The starting design was a 118-residue nanobody (VHH) that found no reliable modelled position on its target, the actin-binding protein profilin-1 (pfn-1) of Caenorhabditis elegans. Structures and binding outcomes alike came from predicting each complex and assessing its interface, and nothing was measured.

Target sequence: MSGWNAYIDTMTAAAPSIKRCAIVGAADGSVWARTEADNVFKASEEELKTFVALFNDVTQVPAKGADIEGVHYVVPRTEESLIFGKKENTGFFAVKTKSAVLIAVYEGPNEVAAQVRKAVESMQTYLNNAGY

Starting nanobody: EVQLVESGGGLVQPGGSLTLSCAASGFTFDDYALAWYRQAPGKKRELVAGISSGGDTVYMDSVKGRFTISRDNAKNSVYLQMNSLRAEDTAVYYCAAPSPEDYGFDYWGQGTLVTVSS

Modelled complex:
Amino acid sequence: MSGWNAYIDTMTAAAPSIKRCAIVGAADGSVWARTEADNVFKASEEELKTFVALFNDVTQVPAKGADIEGVHYVVPRTEESLIFGKKENTGFFAVKTKSAVLIAVYEGPNEVAAQVRKAVESMQTYLNNAGY
Amino acid sequence: EVQLVESGGGLVQPGGSLTLSCAASGFTFDDYALAWYRQAPGKKRELVAGISSGGDTVYMDSVKGRFTISRDNAKNSVYLQMNSLRAEDTAVYYCAAPSPEDYGFDYWGQGTLVTVSS
């Protein structure tokens, strides 16, 4: 099987509150790997293309919010390679590497957000160091 | 010190309206998203509405079309206009702000009680 699926498993194991996640190409939003089966990450090609383009200027994102899996999130703030959003008892973290965007959707109170952030940022660092 | 002070709660009949206000201090208000949460007896707190620094909004599904979040940066205030109130909207409502070092809405006010009599 593709090695990209192992990175999905690593992130979900590191932060059990992650319900769905994906690794997508930074240029076009193409899906390299995602959670499958009972926890399918269900974002359209058009939505992912729009989503990864947000990283072209993260400073504009808090004014617009972000859409993932047909859900609109408020984006409280951004960092150069990080976008996160909140809606109800759910949220997402997204980080950009050289070639990819990592997206993790989670459920739970604010206390679990730090665990999700660490999981996605650890993978971001790993992929960047590997040249991706 | 960050302070968030809610006001405007009270007793209202079903179908009625109420405006909640939140006065904020102790941080650069314009830079932050703000949110309203609520907590009904015996339930966990839930995000009712959020408003970004640039004015983009999000709502929980059950309040869409009935509630409107807004902000007035000149007054360091955030508001929740609640229309078509239902008994299920009975809760303590909290104004919330993100801390600059966390990835959530971690600063809370004391809350204001809204009771919708059935």
């Amino acid at each position: 099987m593709s090695g990209w699926n192992a990175y999905i498993d690593t992130m979900t194991a590191a932060a059990p509150s992650i319900k769905r996640c994906a690794i997508v190409g930074a240029a076009d939003g193409s899906v390299w790997a995602r959670t499958e089966a009972d926890n399918v990450f269900k974002a359209s090609e058009e939505e992912l293309k729009t989503f990864v383009a947000l990283f072209n200027d993260v400073t504009q994102v808090p004014a617009k919010g972000a859409d993932i899996e047909g859900v609109h999130y408020v984006v409280p703030r951004t960092e150069e390679s990080l976008i996160f959003g909140k809606k109800e008892n759910t949220g997402f973290f997204a980080v950009k590497t050289k070639s990819a965007v990592l997206i993790a959707v989670y459920e739970g109170p604010n206390e679990v957000a730090a665990q999700v952030r660490k999981a996605v940022e650890s993978m971001q660092t790993y992929l960047n160091n590997a040249g991706y | 010190e960050v302070q968030l002070v809610e006001s405007g709660g009270g007793l209202v009949q079903p179908g009625g309206s109420l405006t909640l206000s939140c006065a904020a201090s102790g941080f650069t208000f314009d830079d932050y998203a703000l949110a309203w949460y609520r907590q009904a007896p015996g339930k966990k707190r839930e995000l009712v509405a959020g408003i970004s620094s640039g004015g983009d909004t999000v709502y929980m599904d059950s309040v869409k079309g009935r509630f409107t979040i807004s902000r007035d940066n000149a007054k360091n205030s955030v508001y929740l206009q609640m229309n078509s109130l239902r008994a299920e909207d009975t809760a303590v409502y909290y104004c919330a702000a993100p801390s600059p070092e966390d990835y959530g809405f971690d600063y809370w006010g004391q809350g204001t009680l809204v009771t919708v009599s059935s």

Residues are numbered sequentially along each chain, not by an antibody scheme. All mutations were in the binder, and each trial was built on and compared with the best design so far, called the reference.

## Trial 1: E101D and D102S

E101D shortened one acidic side chain in CDR3, and D102S replaced its neighbor with a small polar one. Neither original residue had a defined contact. Predicted recognition of the target was about the same, so the starting design remained the reference. D101 grazed target R77, a loop residue, and S102 formed a backbone hydrogen bond to it, but reaching this arginine brought no evident gain.

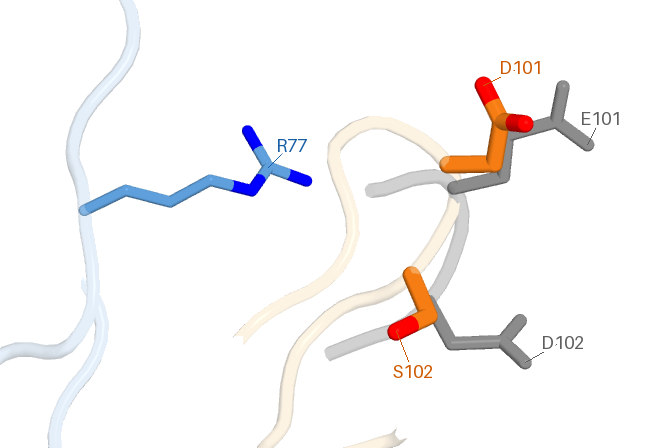
E101D and D102S beside target R77, with old side chains in gray, new ones in orange and target residues in blue. Here and below, any dashes link polar atoms that lie close in one sampled model; the text counts only contacts that most of the models share.

## Trial 2: S53Y and D102G

S53Y put an aromatic ring into CDR2, and D102G removed a CDR3 side chain, again at positions without established contacts. The variant was predicted to be affinity-enhancing and became the reference. Y53 lightly touched target P62 and A63, in a short helix, while G102 made a backbone hydrogen bond to target R77. The ring may have given CDR2 a foothold, and glycine may have let CDR3 bend toward the arginine, but their contributions were not separated.

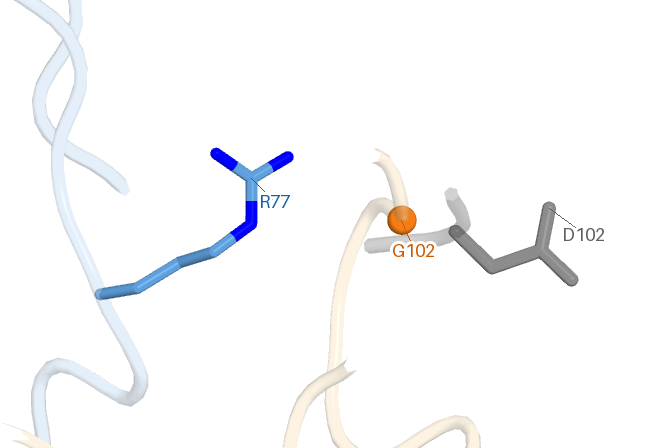
D102G shown with target R77.

## Trial 3: Y53S, S99R and G102D

Y53S and G102D restored the starting residues, while S99R added a long, positive side chain to CDR3. Y53 had brushed target P62 and A63, and both S99 and G102 had made backbone hydrogen bonds to target R77. Modelled association was strongly disfavored relative to the reference, which was kept. The binder could no longer be placed reliably. Since this was simply the starting design plus S99R, that arginine alone appeared unable to replace the reverted pair.

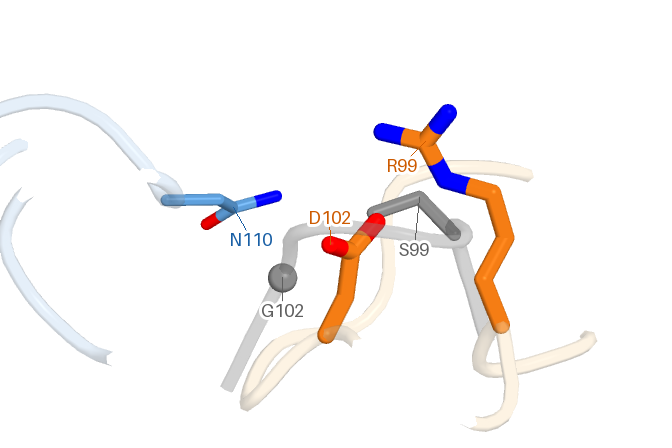
G102D and S99R with target N110, the old binder laid onto the new pose.

## Trial 4: A33G and Y53S

A33G removed a methyl group in CDR1, and Y53S removed the ring near target P62 and A63. A33 had rested against target P76 and shared a backbone-to-backbone hydrogen bond with it. Predicted binding strength was lower than for the reference, and the mutations were dropped. No dependable binding position emerged. Glycine may have loosened the fit against the proline, although losing the tyrosine could equally account for the result.

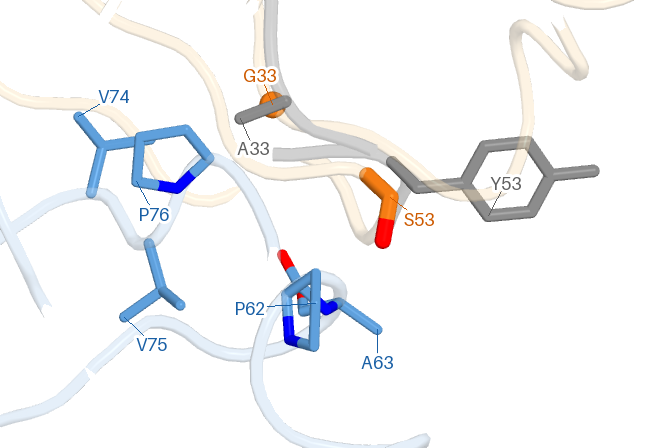
Y53S and A33G with target P62, A63, V74, V75 and P76.

## Trial 5: Y53S, E101S and G102D

Y53S and G102D were combined this time with E101S. Y53 had lain at the edge of target P62 and A63, while E101 had grazed target R77 and G102 had hydrogen-bonded to it through the backbone. The computed effect on binding was a reduction, leaving the reference unchanged. The complex was too uncertain to assign contacts. This variant amounted to the start plus E101S, suggesting that removing that charge was not enough to settle the binder.

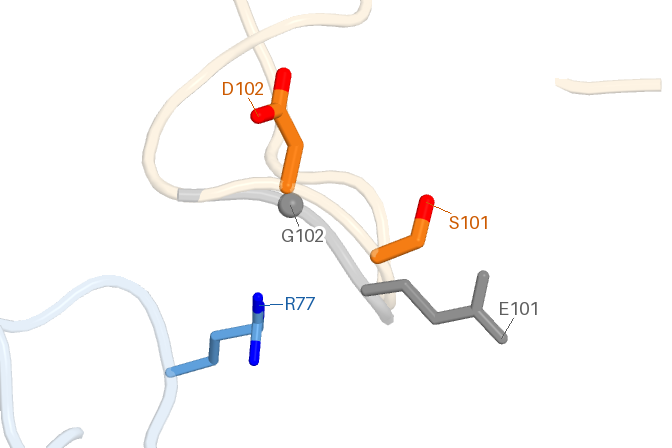
G102D and E101S beside target R77.

## Trial 6: S99K and E101S

S99K and E101S made CDR3 more positive. S99 had formed a backbone hydrogen bond to target R77, which E101 had only skimmed. Predicted recognition of the target was poorer, and the reference stayed. The variant had no well-defined placement. Adding a lysine and removing an acid near an arginine could be electrostatically unfavorable, but there were no reliable contacts to support that reading.

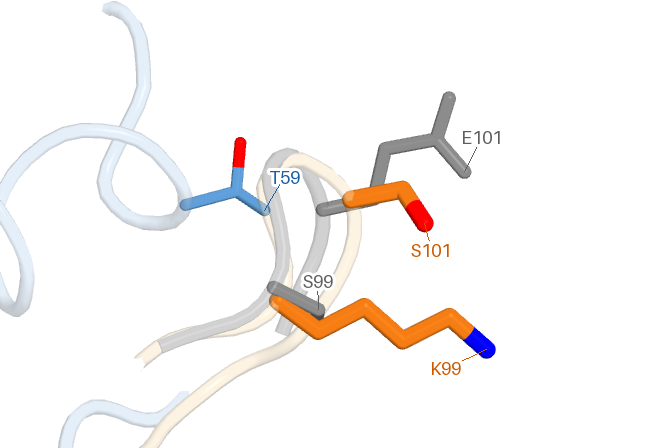
S99K and E101S with target T59, the old binder superimposed on the new pose.

## Trial 7: Y53S and Y103W

Y53S removed the light contact with target P62 and A63, and Y103W enlarged a CDR3 ring that had lain against target F93 and R117. The variant was predicted to be strongly affinity-lowering and was set aside. Its position on the target was unresolved. Tryptophan may have been too bulky for the space between strand and helix, but every variant that reverted Y53 to serine had fared worse, so Y103W could not be blamed alone.

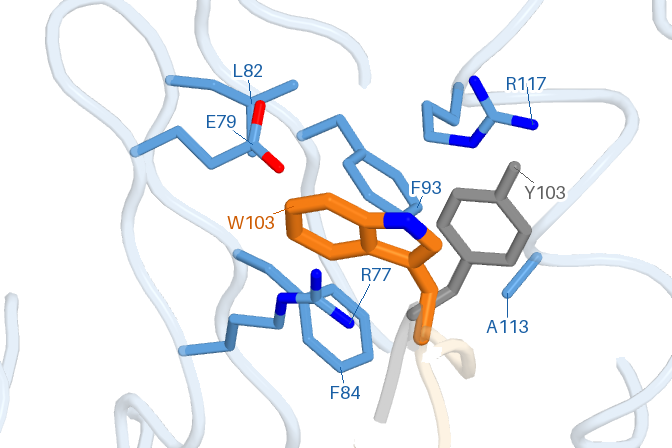
Y103W among target R77, E79, L82, F84, F93, A113 and R117.

## Trial 8: D31T, S52G and Y53T

D31T changed CDR1, while S52G and Y53T made adjacent CDR2 residues smaller. D31 had grazed target P62, and Y53 had brushed both P62 and A63. S52 had pressed against target A63 and hydrogen-bonded to its backbone. Modelled association was strongly favored over the reference, and all three mutations were carried forward.

T31 had no persistent contact, and G52 only skimmed target P62 and V74. T53, however, sat against target P62, shared a backbone-to-backbone hydrogen bond with it and also bonded to the backbone of A63. Removing the side chain at 52 plausibly let the compact threonine settle against the helix, though no mutation was tested alone.

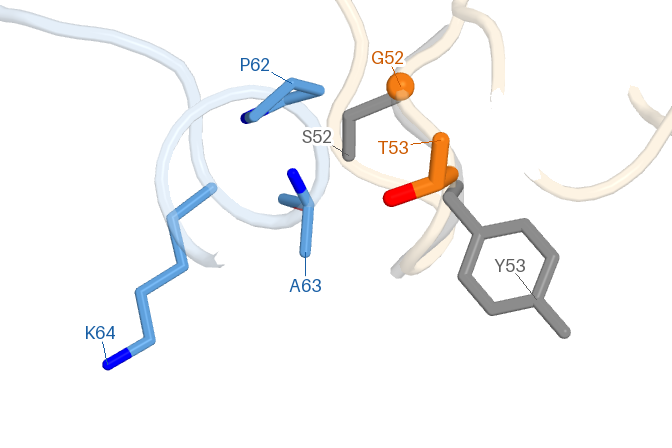
Y53T and S52G with target P62, A63 and K64.

## Trial 9: T31D, G52S and M60K

T31D and G52S restored starting residues, and M60K placed a positive charge in the framework. T31 had lacked a steady partner, G52 had lightly touched target P62 and V74, and M60 had leaned on target E88. Predicted binding strength was far lower than for the reference, which was retained.

K60 kept the packing on target E88 and added a salt bridge, S52 regained its contacts with target A63, and D31 made no lasting contact. Elsewhere, binder Y32 lost its packing on target R77, A33 its backbone bond with target P76, and T53 its packing on target P62. Serine 52 or lysine 60 may have shifted the binder, gaining local contacts at the expense of the wider fit.

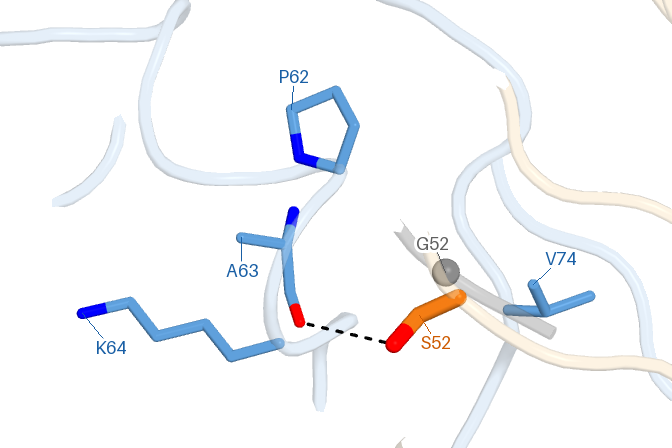
G52S with target P62, A63, K64 and V74.

## Trial 10: I51V

I51V trimmed one carbon from a CDR2 residue in marginal contact with V74, on a target strand. The computed effect on binding was neutral, and the reference kept isoleucine. V51 touched target V74 just as lightly, suggesting that the extra carbon contributed little to the interface.

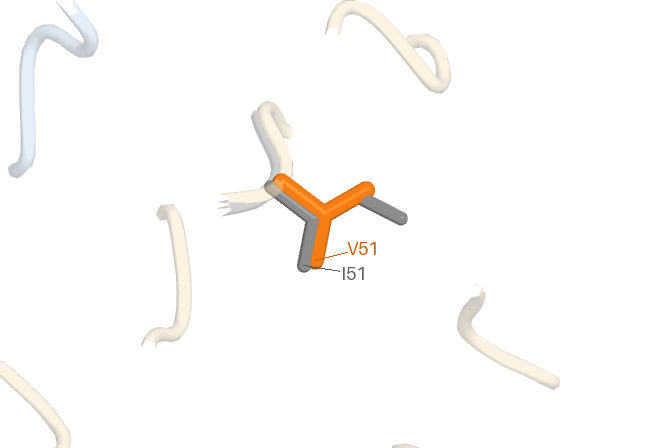
I51V, with no target residue close enough to be drawn.

## Trial 11: S99K, P100D and E101S

S99K, P100D and E101S rewrote a stretch of CDR3. S99 and P100 had made backbone hydrogen bonds to target R77, and E101 had brushed it. Predicted recognition was slightly better, making this variant the reference.

K99 and D100 preserved those backbone bonds, S101 grazed target R77 and R117, and binder G102 gained a backbone hydrogen bond to R117. S99K and E101S had fared worse in trial 6. Here D100 may have offset their charge change or freed the loop from proline's constraint, but the trial 8 mutations were also present and could explain the difference.

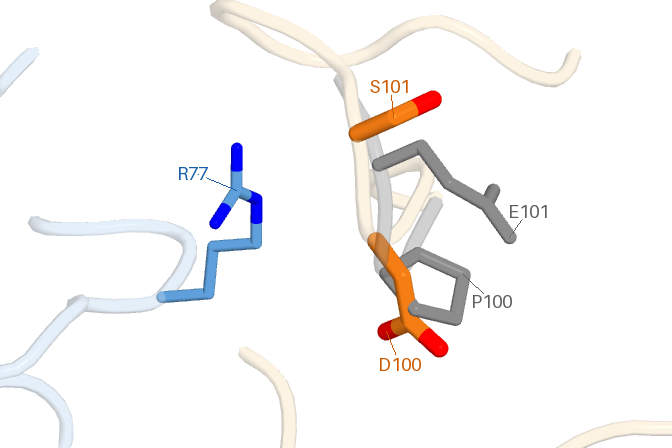
P100D and E101S beside target R77.

## Trial 12: I51V with the revised CDR3

I51V was repeated on the new reference, where I51 still only skimmed target V74. It was predicted to be affinity-preserving and was not adopted. Valine kept the same faint contact, again suggesting that either branched hydrophobic residue suited the position.

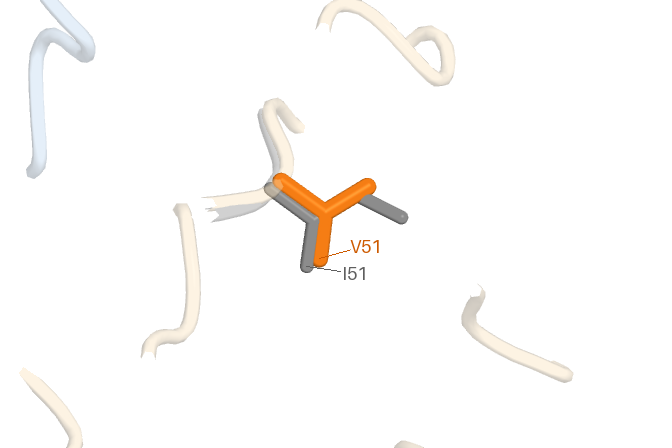
I51V in the binder with the revised CDR3, with no target residue near enough to show.

## Trial 13: I51V and G54A

I51V was paired with G54A, which added a methyl group to CDR2. I51 had grazed target V74, and G54 had grazed target P62 and A63. Modelled association was on par with the reference, which stayed. V51 behaved as before, while A54 rested more fully on target A63. There was apparently room for a methyl group but little to gain from it.

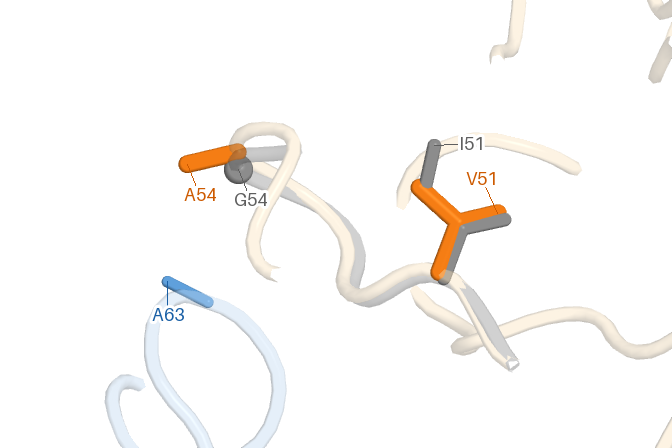
G54A and I51V with target A63.

## Trial 14: D56V, Y59A and F105W

D56V and Y59A changed CDR2, and F105W enlarged a CDR3 ring. D56 had lain against target K64 and H72, hydrogen-bonding to the histidine, and Y59 had brushed target K87. F105 had covered target V74, P76 and K86, with a backbone hydrogen bond to target N110. The computed effect on binding was a large reduction, and the reference stood.

V56 contacted target A63 and K64 but lost H72, A59 had no steady contact, and W105 kept the phenylalanine's partners. Binder K44 gained packing on target N89 and a salt bridge with target E107, whereas binder L47 lost its packing on target K86 and K87, and T53 on target P62. The binder may have tilted after losing the polar anchor at 56 or taking on the larger ring, though Y59A could also have contributed.

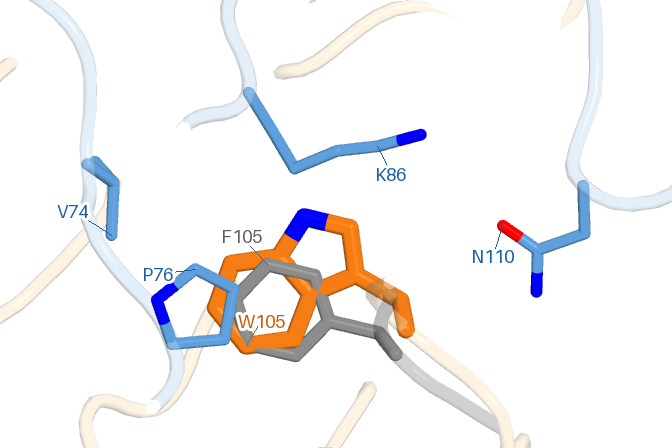
F105W with target V74, P76, K86 and N110.

## The final design and its interface

The best design overall came from trial 11: EVQLVESGGGLVQPGGSLTLSCAASGFTFDTYALAWYRQAPGKKRELVAGIGTGGDTVYMDSVKGRFTISRDNAKNSVYLQMNSLRAEDTAVYYCAAPKDSGYGFDYWGQGTLVTVSS

It differed from the start by D31T, S52G, S53T, S99K, P100D, E101S and D102G. Its predicted binding was far better, and its interface was modelled with confidence.

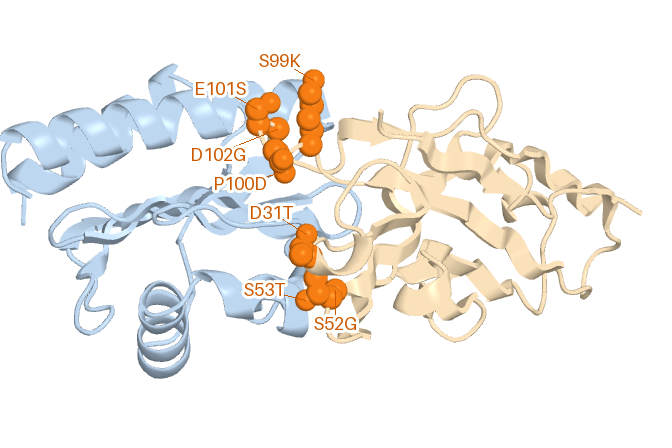
The whole final complex, with the target in pale blue, the binder in pale orange and side chains that differ from the start as orange spheres.

The predictions favored a close backbone fit around target P76 and R77. Binder A33 hydrogen-bonded to P76, Y32 lay against R77, and P98 touched both. K99, D100 and G102 made backbone bonds to R77, with G102 also reaching target R117, so loop shape probably mattered more here than side-chain charge pairing. At the target helix bearing P62 and A63, the favored arrangement was compact, with glycine at binder position 52 and threonine at 53. Valine at 51 and alanine at 54 were tolerated without benefit.

Around this core, the favored design kept aromatic Y103 against target F93, A113 and A114, and F105 against target V74, P76 and K86. Hydrophobic L47, V58 and M60 together covered target H72 to V74 and K86 to E88. Binder D56 hydrogen-bonded to target H72, and D61 formed a salt bridge with target K87 despite lying near the like-charged E88. None of these surrounding positions was mutated alone, so their roles were largely inferred from contacts.

The predictions disfavored combinations that restored serine at 52 or 53, put glycine at 33, lysine at 60 or valine at 56, enlarged 103 or 105 to tryptophan, or added positive charge at 99 without an acid at 100. They favored preserving the fit against target P62, P76 and R77 over gaining a new salt bridge at its expense.